Q: What surface of the target does the binder cover?

A: A helical face of a hemerythrin domain-containing protein from Eubacteriales, where acidic side chains lie beside nonpolar and basic ones. The binder is a nanobody of 116 residues. All structures and binding outcomes here are computed predictions, not measurements.

Q: The target sequence is: MINLEQLKKQHASIEEELDIILSLTFKEEYIDLLGDITLHINKLAGLLNIHLLSEDDFMYPALRDSKDTEIKNMASSYSDEMGGLVTEFTEYKNRFNTRNKVLAAEAEFRPMTKIVLGKIKSRMDKENKNLYRLIAEKNL

The starting binder is: EVKLVESGGGLVQPGGSLRLSCAASGSNFGFLRMGWYRQTPGKQRDLVADIGFIGISKYGDSVKGRFTISRDNTKNTVYLQMNSLKPEDTAVYYCYGQYGRNKKYWGQGTQVTVSS

Modelled complex:
């Protein structure tokens, strides 16, 4: 039985961090807030790692073993997308997870933050709306 | 399904410049890592440049400082600006795209020839 309650709680925690990072990063005086911003980027990385392990170790294997073609195909597609997102987020974190790193690539920081955090939010919305909903409907 | 179409190759003198374009069609462009490989006859394809969908780029050692990769997500297109071209840059240049961990897509290739 897939623990959707836990996965949705993990989504809520991640969304909170996404909103904090985006709010602080796009303030006019964001340079003065880089200590807080990078702290939350590192916290987001930890939450994402726990969540992605939960999906990769438990949810996706169970869905790939399903007899239901619709959910099996969706799981395969979402798992492939996950791999690309993990790669890009890891590069983002390594580039921007300290104040000095952000300052070294200042012009790139805000645009890249918007893109990667937007992709994470969009992915979680797809999971909540489509995949988790279908799992619940099919009692998996 | 992703399809990639390269353009912009040709003949250029040493020291010259070219700009390659790779237009992607199909779904999932916003999650594609894209880039360029090149190949000379009898050799393996070598990475030229690579750019993630958030915009972080990598370059092969032989092209650093001379080539610039960029992407325009509104046009689903990746560009390779090649400056200070040398005869050893002569190759077929292949656009590639990677979706997720394992799905790779290749263009048909475009010839770049650097010669007097």
């Amino acid at each position: 039985m897939i623990n959707l309650e836990q996965l949705k709680k993990q989504h809520a925690s991640i969304e909170e961090e996404l909103d904090i990072i985006l709010s602080l990063t796009f303030k006019e005086e964001y340079i003065d807030l880089l200590g807080d911003i990078t702290l939350h980027i590192n916290k987001l990385a930890g939450l994402l790692n726990i969540h992605l392990l939960s999906e990769d170790d438990f949810m996706y294997p169970a869905l790939r073993d399903s007899k239901d073609t619709e959910i099996k195909n969706m799981a395969s597609s979402y798992s492939d997308e996950m791999g690309g997102l993990v790669t890009e987020f890891t590069e983002y974190k390594n580039r921007f997870n300290t104040r000095n790193k952000v300052l070294a690539a200042e012009a790139e920081f805000r645009p890249m933050t918007k893109i990667v955090l937007g992709k994470i939010k969009s992915r979680m919305d797809k999971e909540n709306k489509n995949l988790y909903r279908l799992i619940a409907e099919k009692n998996l | 399904e992703v399809k990639l179409v390269e353009s912009g190759g040709g003949l250029v003198q040493p020291g010259g410049s070219l700009r390659l374009s790779c237009a992607a069609s199909g779904s999932n462009f916003g999650f594609l890592r894209m880039g360029w490989y090149r190949q000379t006859p009898g050799k393996q394809r070598d990475l030229v440049a690579d750019i993630g969908f958030i915009g972080i780029s990598k370059y092969g050692d032989s092209v650093k400082g001379r080539f610039t990769i960029s992407r325009d997500n509104t046009k689903n297109t990746v560009y390779l600006q090649m400056n200070s071209l040398k005869p050893e840059d002569t190759a077929v240049y292949y656009c590639y795209g990677q979706y997720g961990r394992n799905k790779k897509y290749w263009g048909q290739g475009t010839q770049v020839t650097v010669s007097s």

With each chain numbered sequentially, not by an antibody scheme, how do they meet?

A: In the binder's CDR1 loop, F31 rests against target E81 and K119, and R33 forms salt bridges with target E88 and E91. In CDR2, F53, I54 and I56 cover a patch including target L85, E88, Y92 and M112. In CDR3, Y99 hydrogen-bonds to target E81, while R101 and K103 pair with target D56 and D80, respectively.

Q: Is the binder with F31Y+I54V predicted to be poorer than the start?

A: No, it is a better binder in the model and becomes the running best. Binder Y31 keeps target K119 but leaves E81. The smaller V54 retains the backbone hydrogen bond to target E88 and trades Y92 and I115 for M112, while binder I56 picks up Y92. The nonpolar patch may fit better, but neither edit can be credited alone.

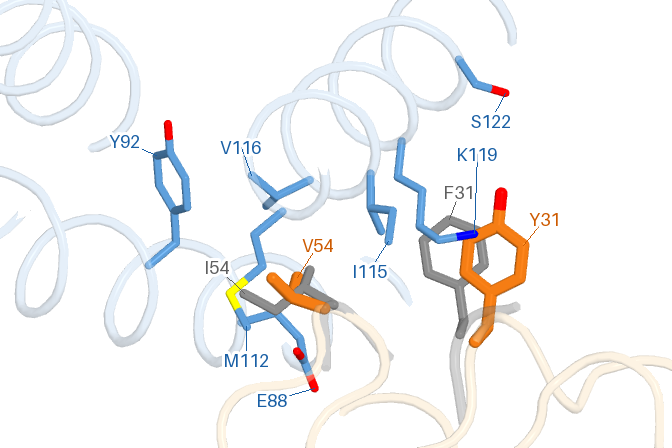
F31Y+I54V near target E88, M112, V116 and K119, with old side chains gray, new ones orange and target residues blue. These views use one predicted model apiece and draw its polar contacts as dashes; a bond that most other predictions lack is treated as absent in the text.

Q: What does F53L+Y99H do to the strength of the complex?

A: It is predicted to weaken it greatly. Binder F53 lay against target E88 and K119, and Y99 hydrogen-bonded to target E81. Smaller side chains may cover these poorly, but the design cannot be placed reliably, so its contacts are unknown.

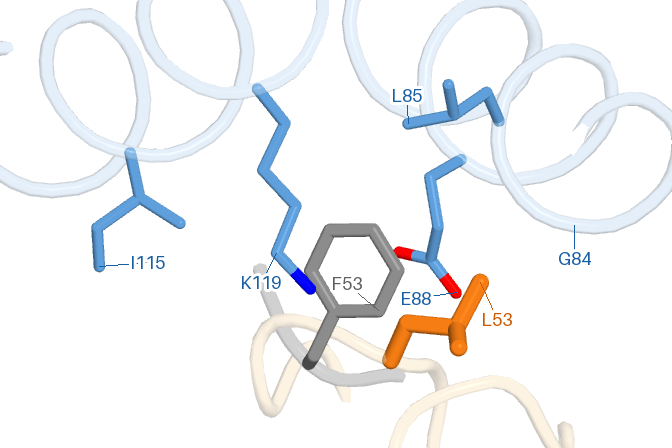
F53L beside target L85, E88 and K119.

Q: Is V54E+G100S better, worse or the same as the running best?

A: Far worse in predicted binding, with no dependable pose. Binder V54 touched target E88, M112 and V116, an acidic and nonpolar setting likely to disfavor glutamate. Binder G100 only grazed target D80, E81 and G84, but serine there could also contribute.

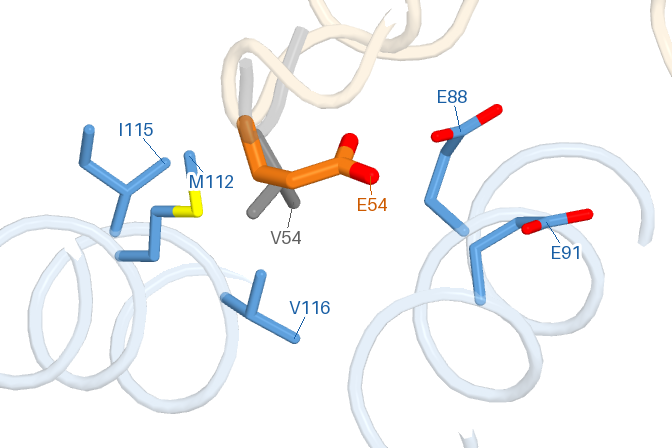
V54E among target E88, M112 and V116.

Q: True or false: with R33D+I56F, the binder no longer binds as well as the running best.

A: True, it is expected to bind far less well. Binder R33's salt bridges to target E88 and E91 give way to an aspartate near E88, and binder V54 loses its backbone hydrogen bond. F56 keeps isoleucine's partners and adds target F96. Charge repulsion is a plausible cause, though it is not isolated.

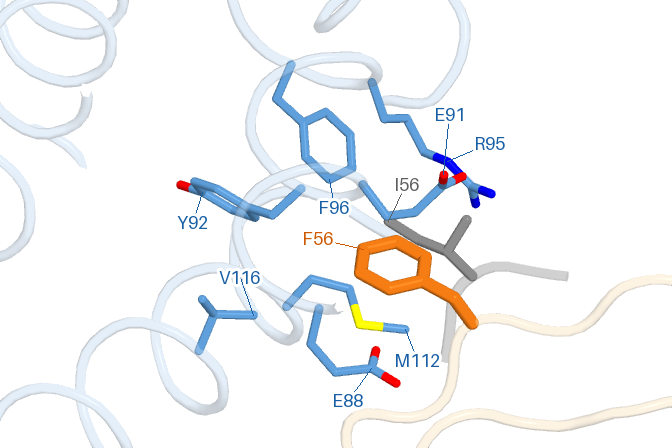
I56F beside target E91, Y92, R95 and F96.

Q: Is the F53S+Y99A design a poorer binder than the running best?

A: Yes, far poorer by prediction. The binder loses the rings that met target E88 and K119 at position 53 and target E81 at 99. Such short replacements probably leave gaps, though no trustworthy pose emerges to show them.

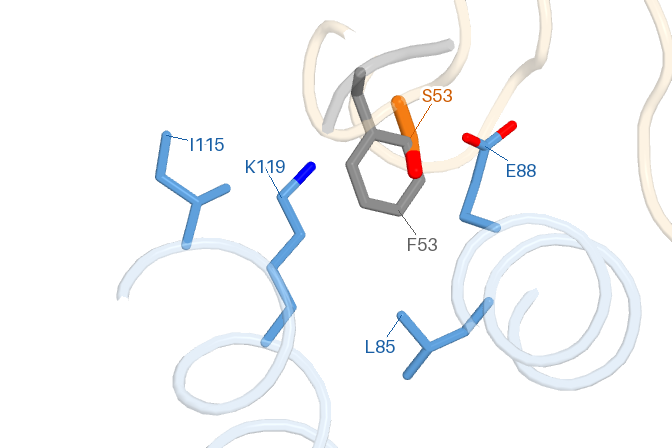
F53S near target L85, E88 and K119.

Q: What does Y99N alone do to the complex?

A: It weakens the modelled complex greatly. Binder Y99's hydrogen bond and packing with target E81 disappear, and N99 only brushes target D80. Binder R101 loses its backbone hydrogen bonds to D80, and I56 leaves target Y92. New contacts from binder Y31 to target E81 and L85, and from R101 to target S79, apparently do not compensate in this design.

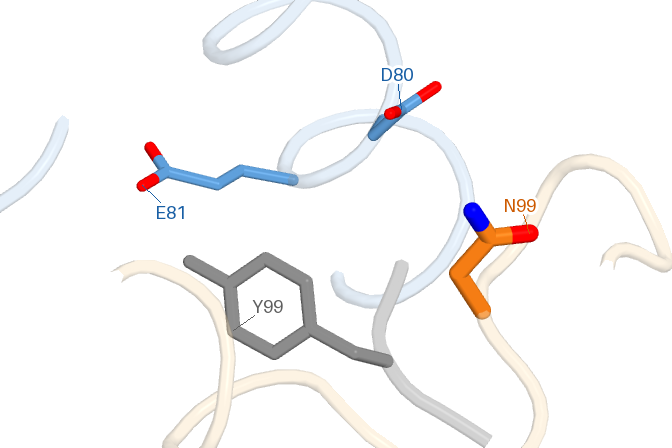
Y99N beside target D80 and E81.

Q: Does R33I+G100V bind better, worse or the same?

A: Far worse, as computed, and its placement is uncertain. Isoleucine cannot replace binder R33's salt bridges to target E88 and E91. Valine at 100 may also crowd the target helix that glycine skimmed.

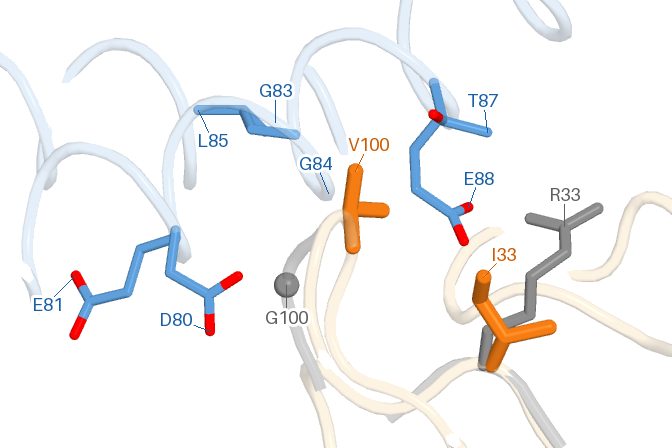
R33I+G100V laid onto the earlier design's pose, near target D80, G84 and E88.

Q: True or false: Y31W+R101S binds less well than the running best.

A: False; it is predicted to bind better and becomes the running best. Binder Y31 touched only target K119, whereas W31 also reaches E81 and L85. S101 gives up arginine's salt bridge to target D56 and its packing against D80 and G83, but keeps the backbone hydrogen bonds to D80. The broader ring may outweigh those losses, although serine could help too.

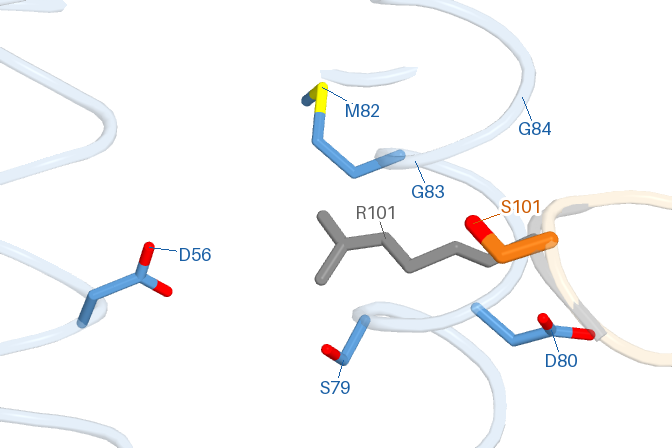
R101S near target D56, D80 and G83.

Q: Is the R33H design a poorer binder than the running best?

A: Yes, poorer in the prediction. Binder R33's salt bridges to target E88 and E91 shrink to a hydrogen bond with E88, and binder I56 loses target Y92. Histidine is shorter and mostly neutral, which suggests that this acidic pair favors reach and positive charge.

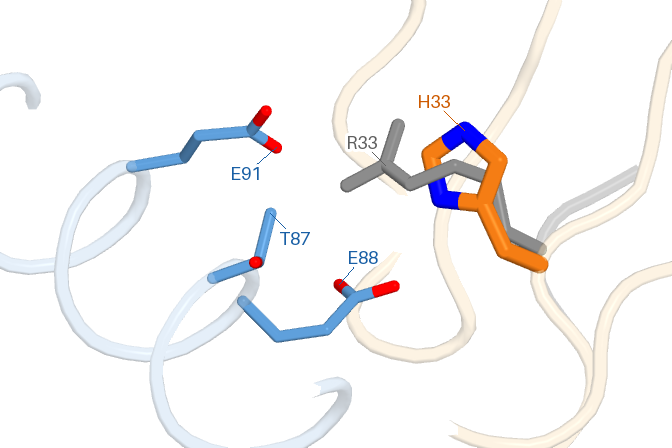
R33H facing target E88 and E91.

Q: What does Y99N do to the strength of the present complex?

A: It strengthens it in the model, and the edit is carried forward. Binder position 99 again lets go of target E81, and N99 settles against D80. Now binder N28 and W31 both hydrogen-bond to E81, and W31 adds target M82, although S101 loses its backbone bonds to D80 and V54 its packing against target E88. The same edit was very costly before Y31W+R101S. Perhaps tyrosine becomes dispensable once CDR1 can supply the hydrogen bonds to E81.

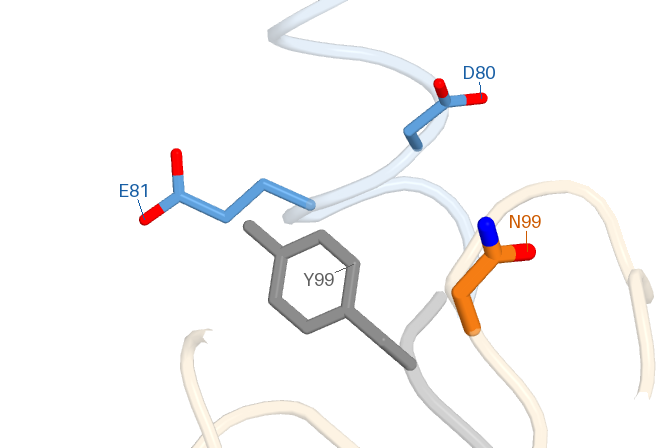
Y99N with target D80 and E81.

Q: Is W31F+I56T better, worse or the same as that running best?

A: Far worse in predicted binding, with no reliable pose. Phenylalanine lacks the ring NH that lets binder W31 donate a hydrogen bond to target E81. Threonine offers less nonpolar surface than I56 did to target E91, Y92, R95 and M112. Either loss could matter.

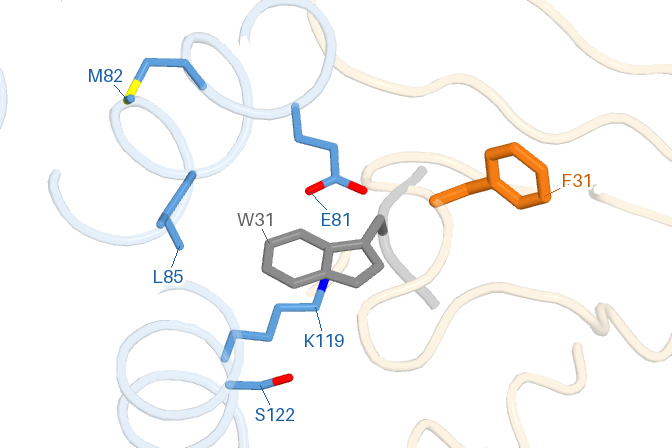
W31F near target E81, M82, L85 and K119.

Q: True or false: with N28K+G100F, binding falls below the running best.

A: True, predicted binding falls far below. Binder N28 hydrogen-bonded to target E81, and G100 bonded backbone to backbone with target D80. Lysine might suit the acidic surroundings, while phenylalanine might obstruct that close approach, but the new arrangement is unresolved.

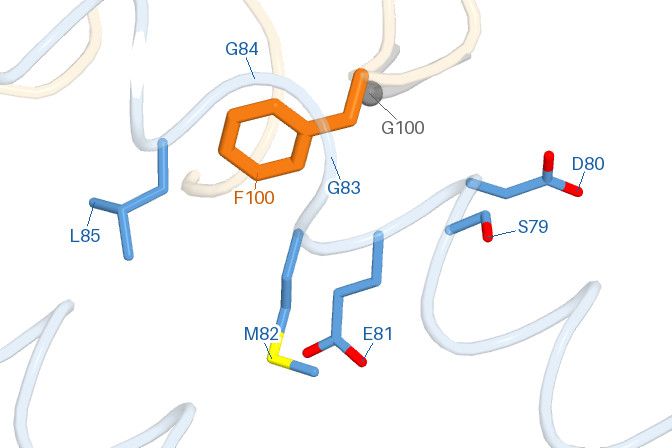
G100F laid onto the earlier design's pose, by target D80, E81 and G84.

Q: Is G52S+G100S a poorer binder than the running best?

A: Yes, it is computed to be far poorer, and no clear pose emerges. Binder G52 lightly touched target E88, while G100 held the backbone of target D80. Even serine takes more room and allows fewer backbone shapes than glycine, which could disturb either loop.

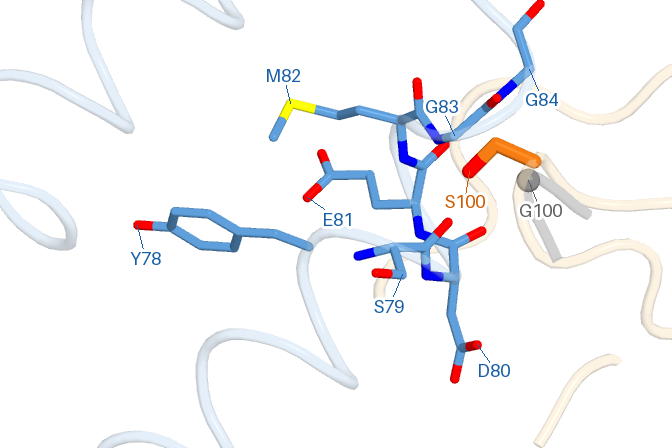
G100S laid onto the earlier design's pose, near target D80, G83 and G84.

Q: What does W31M+N99Y do to the strength of the complex?

A: It is predicted to weaken it. Binder Y99 regains its hydrogen bond and packing with target E81, but M31 keeps only target K119, losing E81, M82 and L85. Hydrogen bonds from binder N28 to E81 and from S101 to target D80 also go. Restoring tyrosine apparently cannot replace the network around tryptophan.

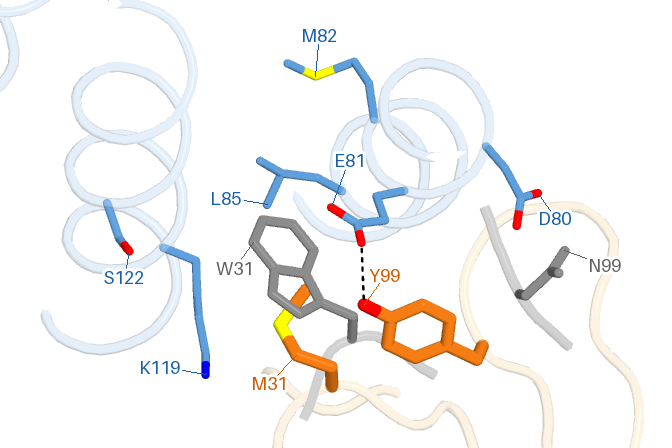
W31M+N99Y near target D80, E81, L85 and K119.

Q: Is W31L alone better, worse or the same?

A: Far worse for modelled binding. Binder L31 still touches target E81 and K119, but loses the hydrogen bond to E81 and the contacts with M82 and L85. Binder I56 and N99 also slip off target Y92 and D80, respectively. This lone edit suggests that nonpolar character is not enough at 31.

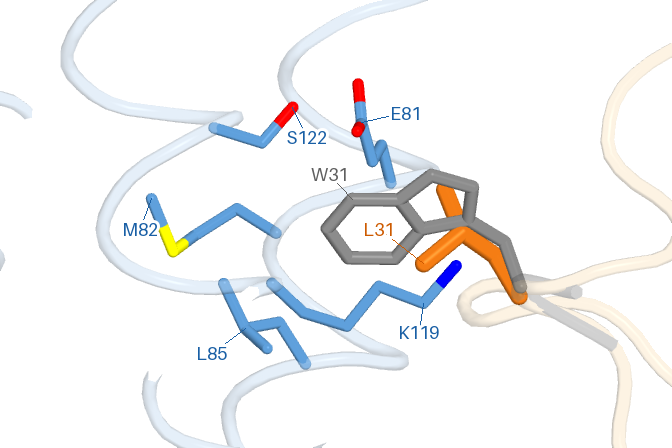
W31L beside target E81, M82, L85 and K119.

Q: True or false: W31F+I56F no longer binds as well as the running best.

A: True, it is expected to bind much less well. Binder F31 loses the hydrogen bond to target E81 and the packing with M82 and L85, while F56 reaches only the partners isoleucine already had. Binder N28 loses its bond to E81, and both R33 and K58 lose salt bridges to target E91, so the cost may extend beyond the edited positions.

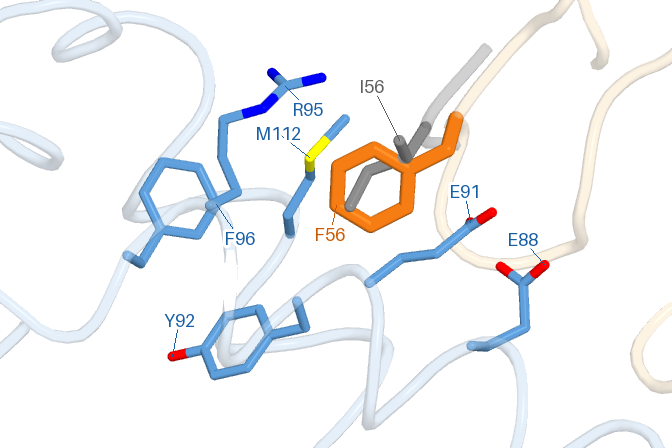
I56F among target E91, Y92, R95 and M112.

Q: Is the F53H design a poorer binder than the running best?

A: Yes, far poorer by prediction. Binder F53 lay against target L85, E88 and K119, with a backbone hydrogen bond to E88. A smaller, more polar ring probably suits leucine and the carbon stems of those charged residues less well, though there is no dependable pose to confirm it.

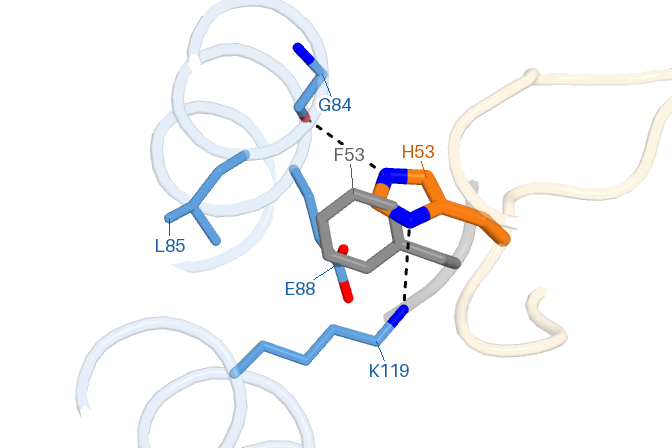
F53H near target G84, L85, E88 and K119.

Q: What does G55Q+K58P do to the complex?

A: It weakens it greatly in the model and leaves the placement uncertain. Binder G55 only grazed target M112, while K58 formed a salt bridge with target E91. Proline removes that charge, and either edit could distort the CDR2 backbone.

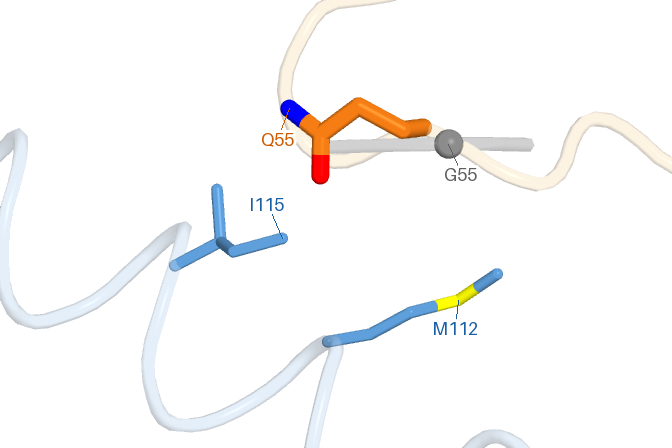
G55Q laid onto the earlier design's pose, beside target M112 and I115.

Q: Which design is best overall?

A: The one carrying F31W+I54V+Y99N+R101S relative to the start. It is predicted to bind far better than the start, with a confidently modelled interface.

Its sequence is: EVKLVESGGGLVQPGGSLRLSCAASGSNFGWLRMGWYRQTPGKQRDLVADIGFVGISKYGDSVKGRFTISRDNTKNTVYLQMNSLKPEDTAVYYCYGQNGSNKKYWGQGTQVTVSS

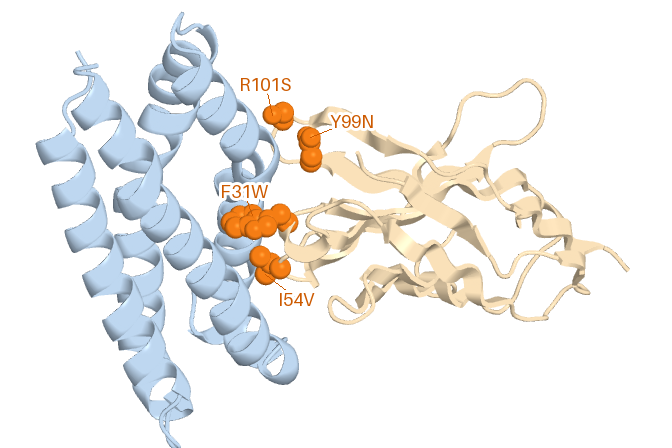
The whole final complex, with the target pale blue, the binder pale orange and the side chains of F31W+I54V+Y99N+R101S as orange spheres.

Q: What does this target want from a binder?

A: The predictions favor tryptophan at binder position 31, a broad ring that spans target M82, L85 and K119 and joins binder N28 in hydrogen-bonding to target E81. They favor long, positive side chains facing target E88 and E91, with direct evidence for binder R33 and less for K58. CDR2 supplies nonpolar packing: F53 against target L85 and K119, and V54 and I56 against target Y92 and M112. Near target D80, the compact binder run N99, G100 and S101 does best, though N99 helps only in the design that already has W31 and S101.

The predictions argue against shrinking binder W31, making F53 polar or removing the charge at 33. Designs with an acid at 33 or 54, phenylalanine or threonine at 56, proline at 58, or a replacement for glycine at 52, 55 or 100 also fare badly. Those edits all come in pairs, so the case against each is less certain.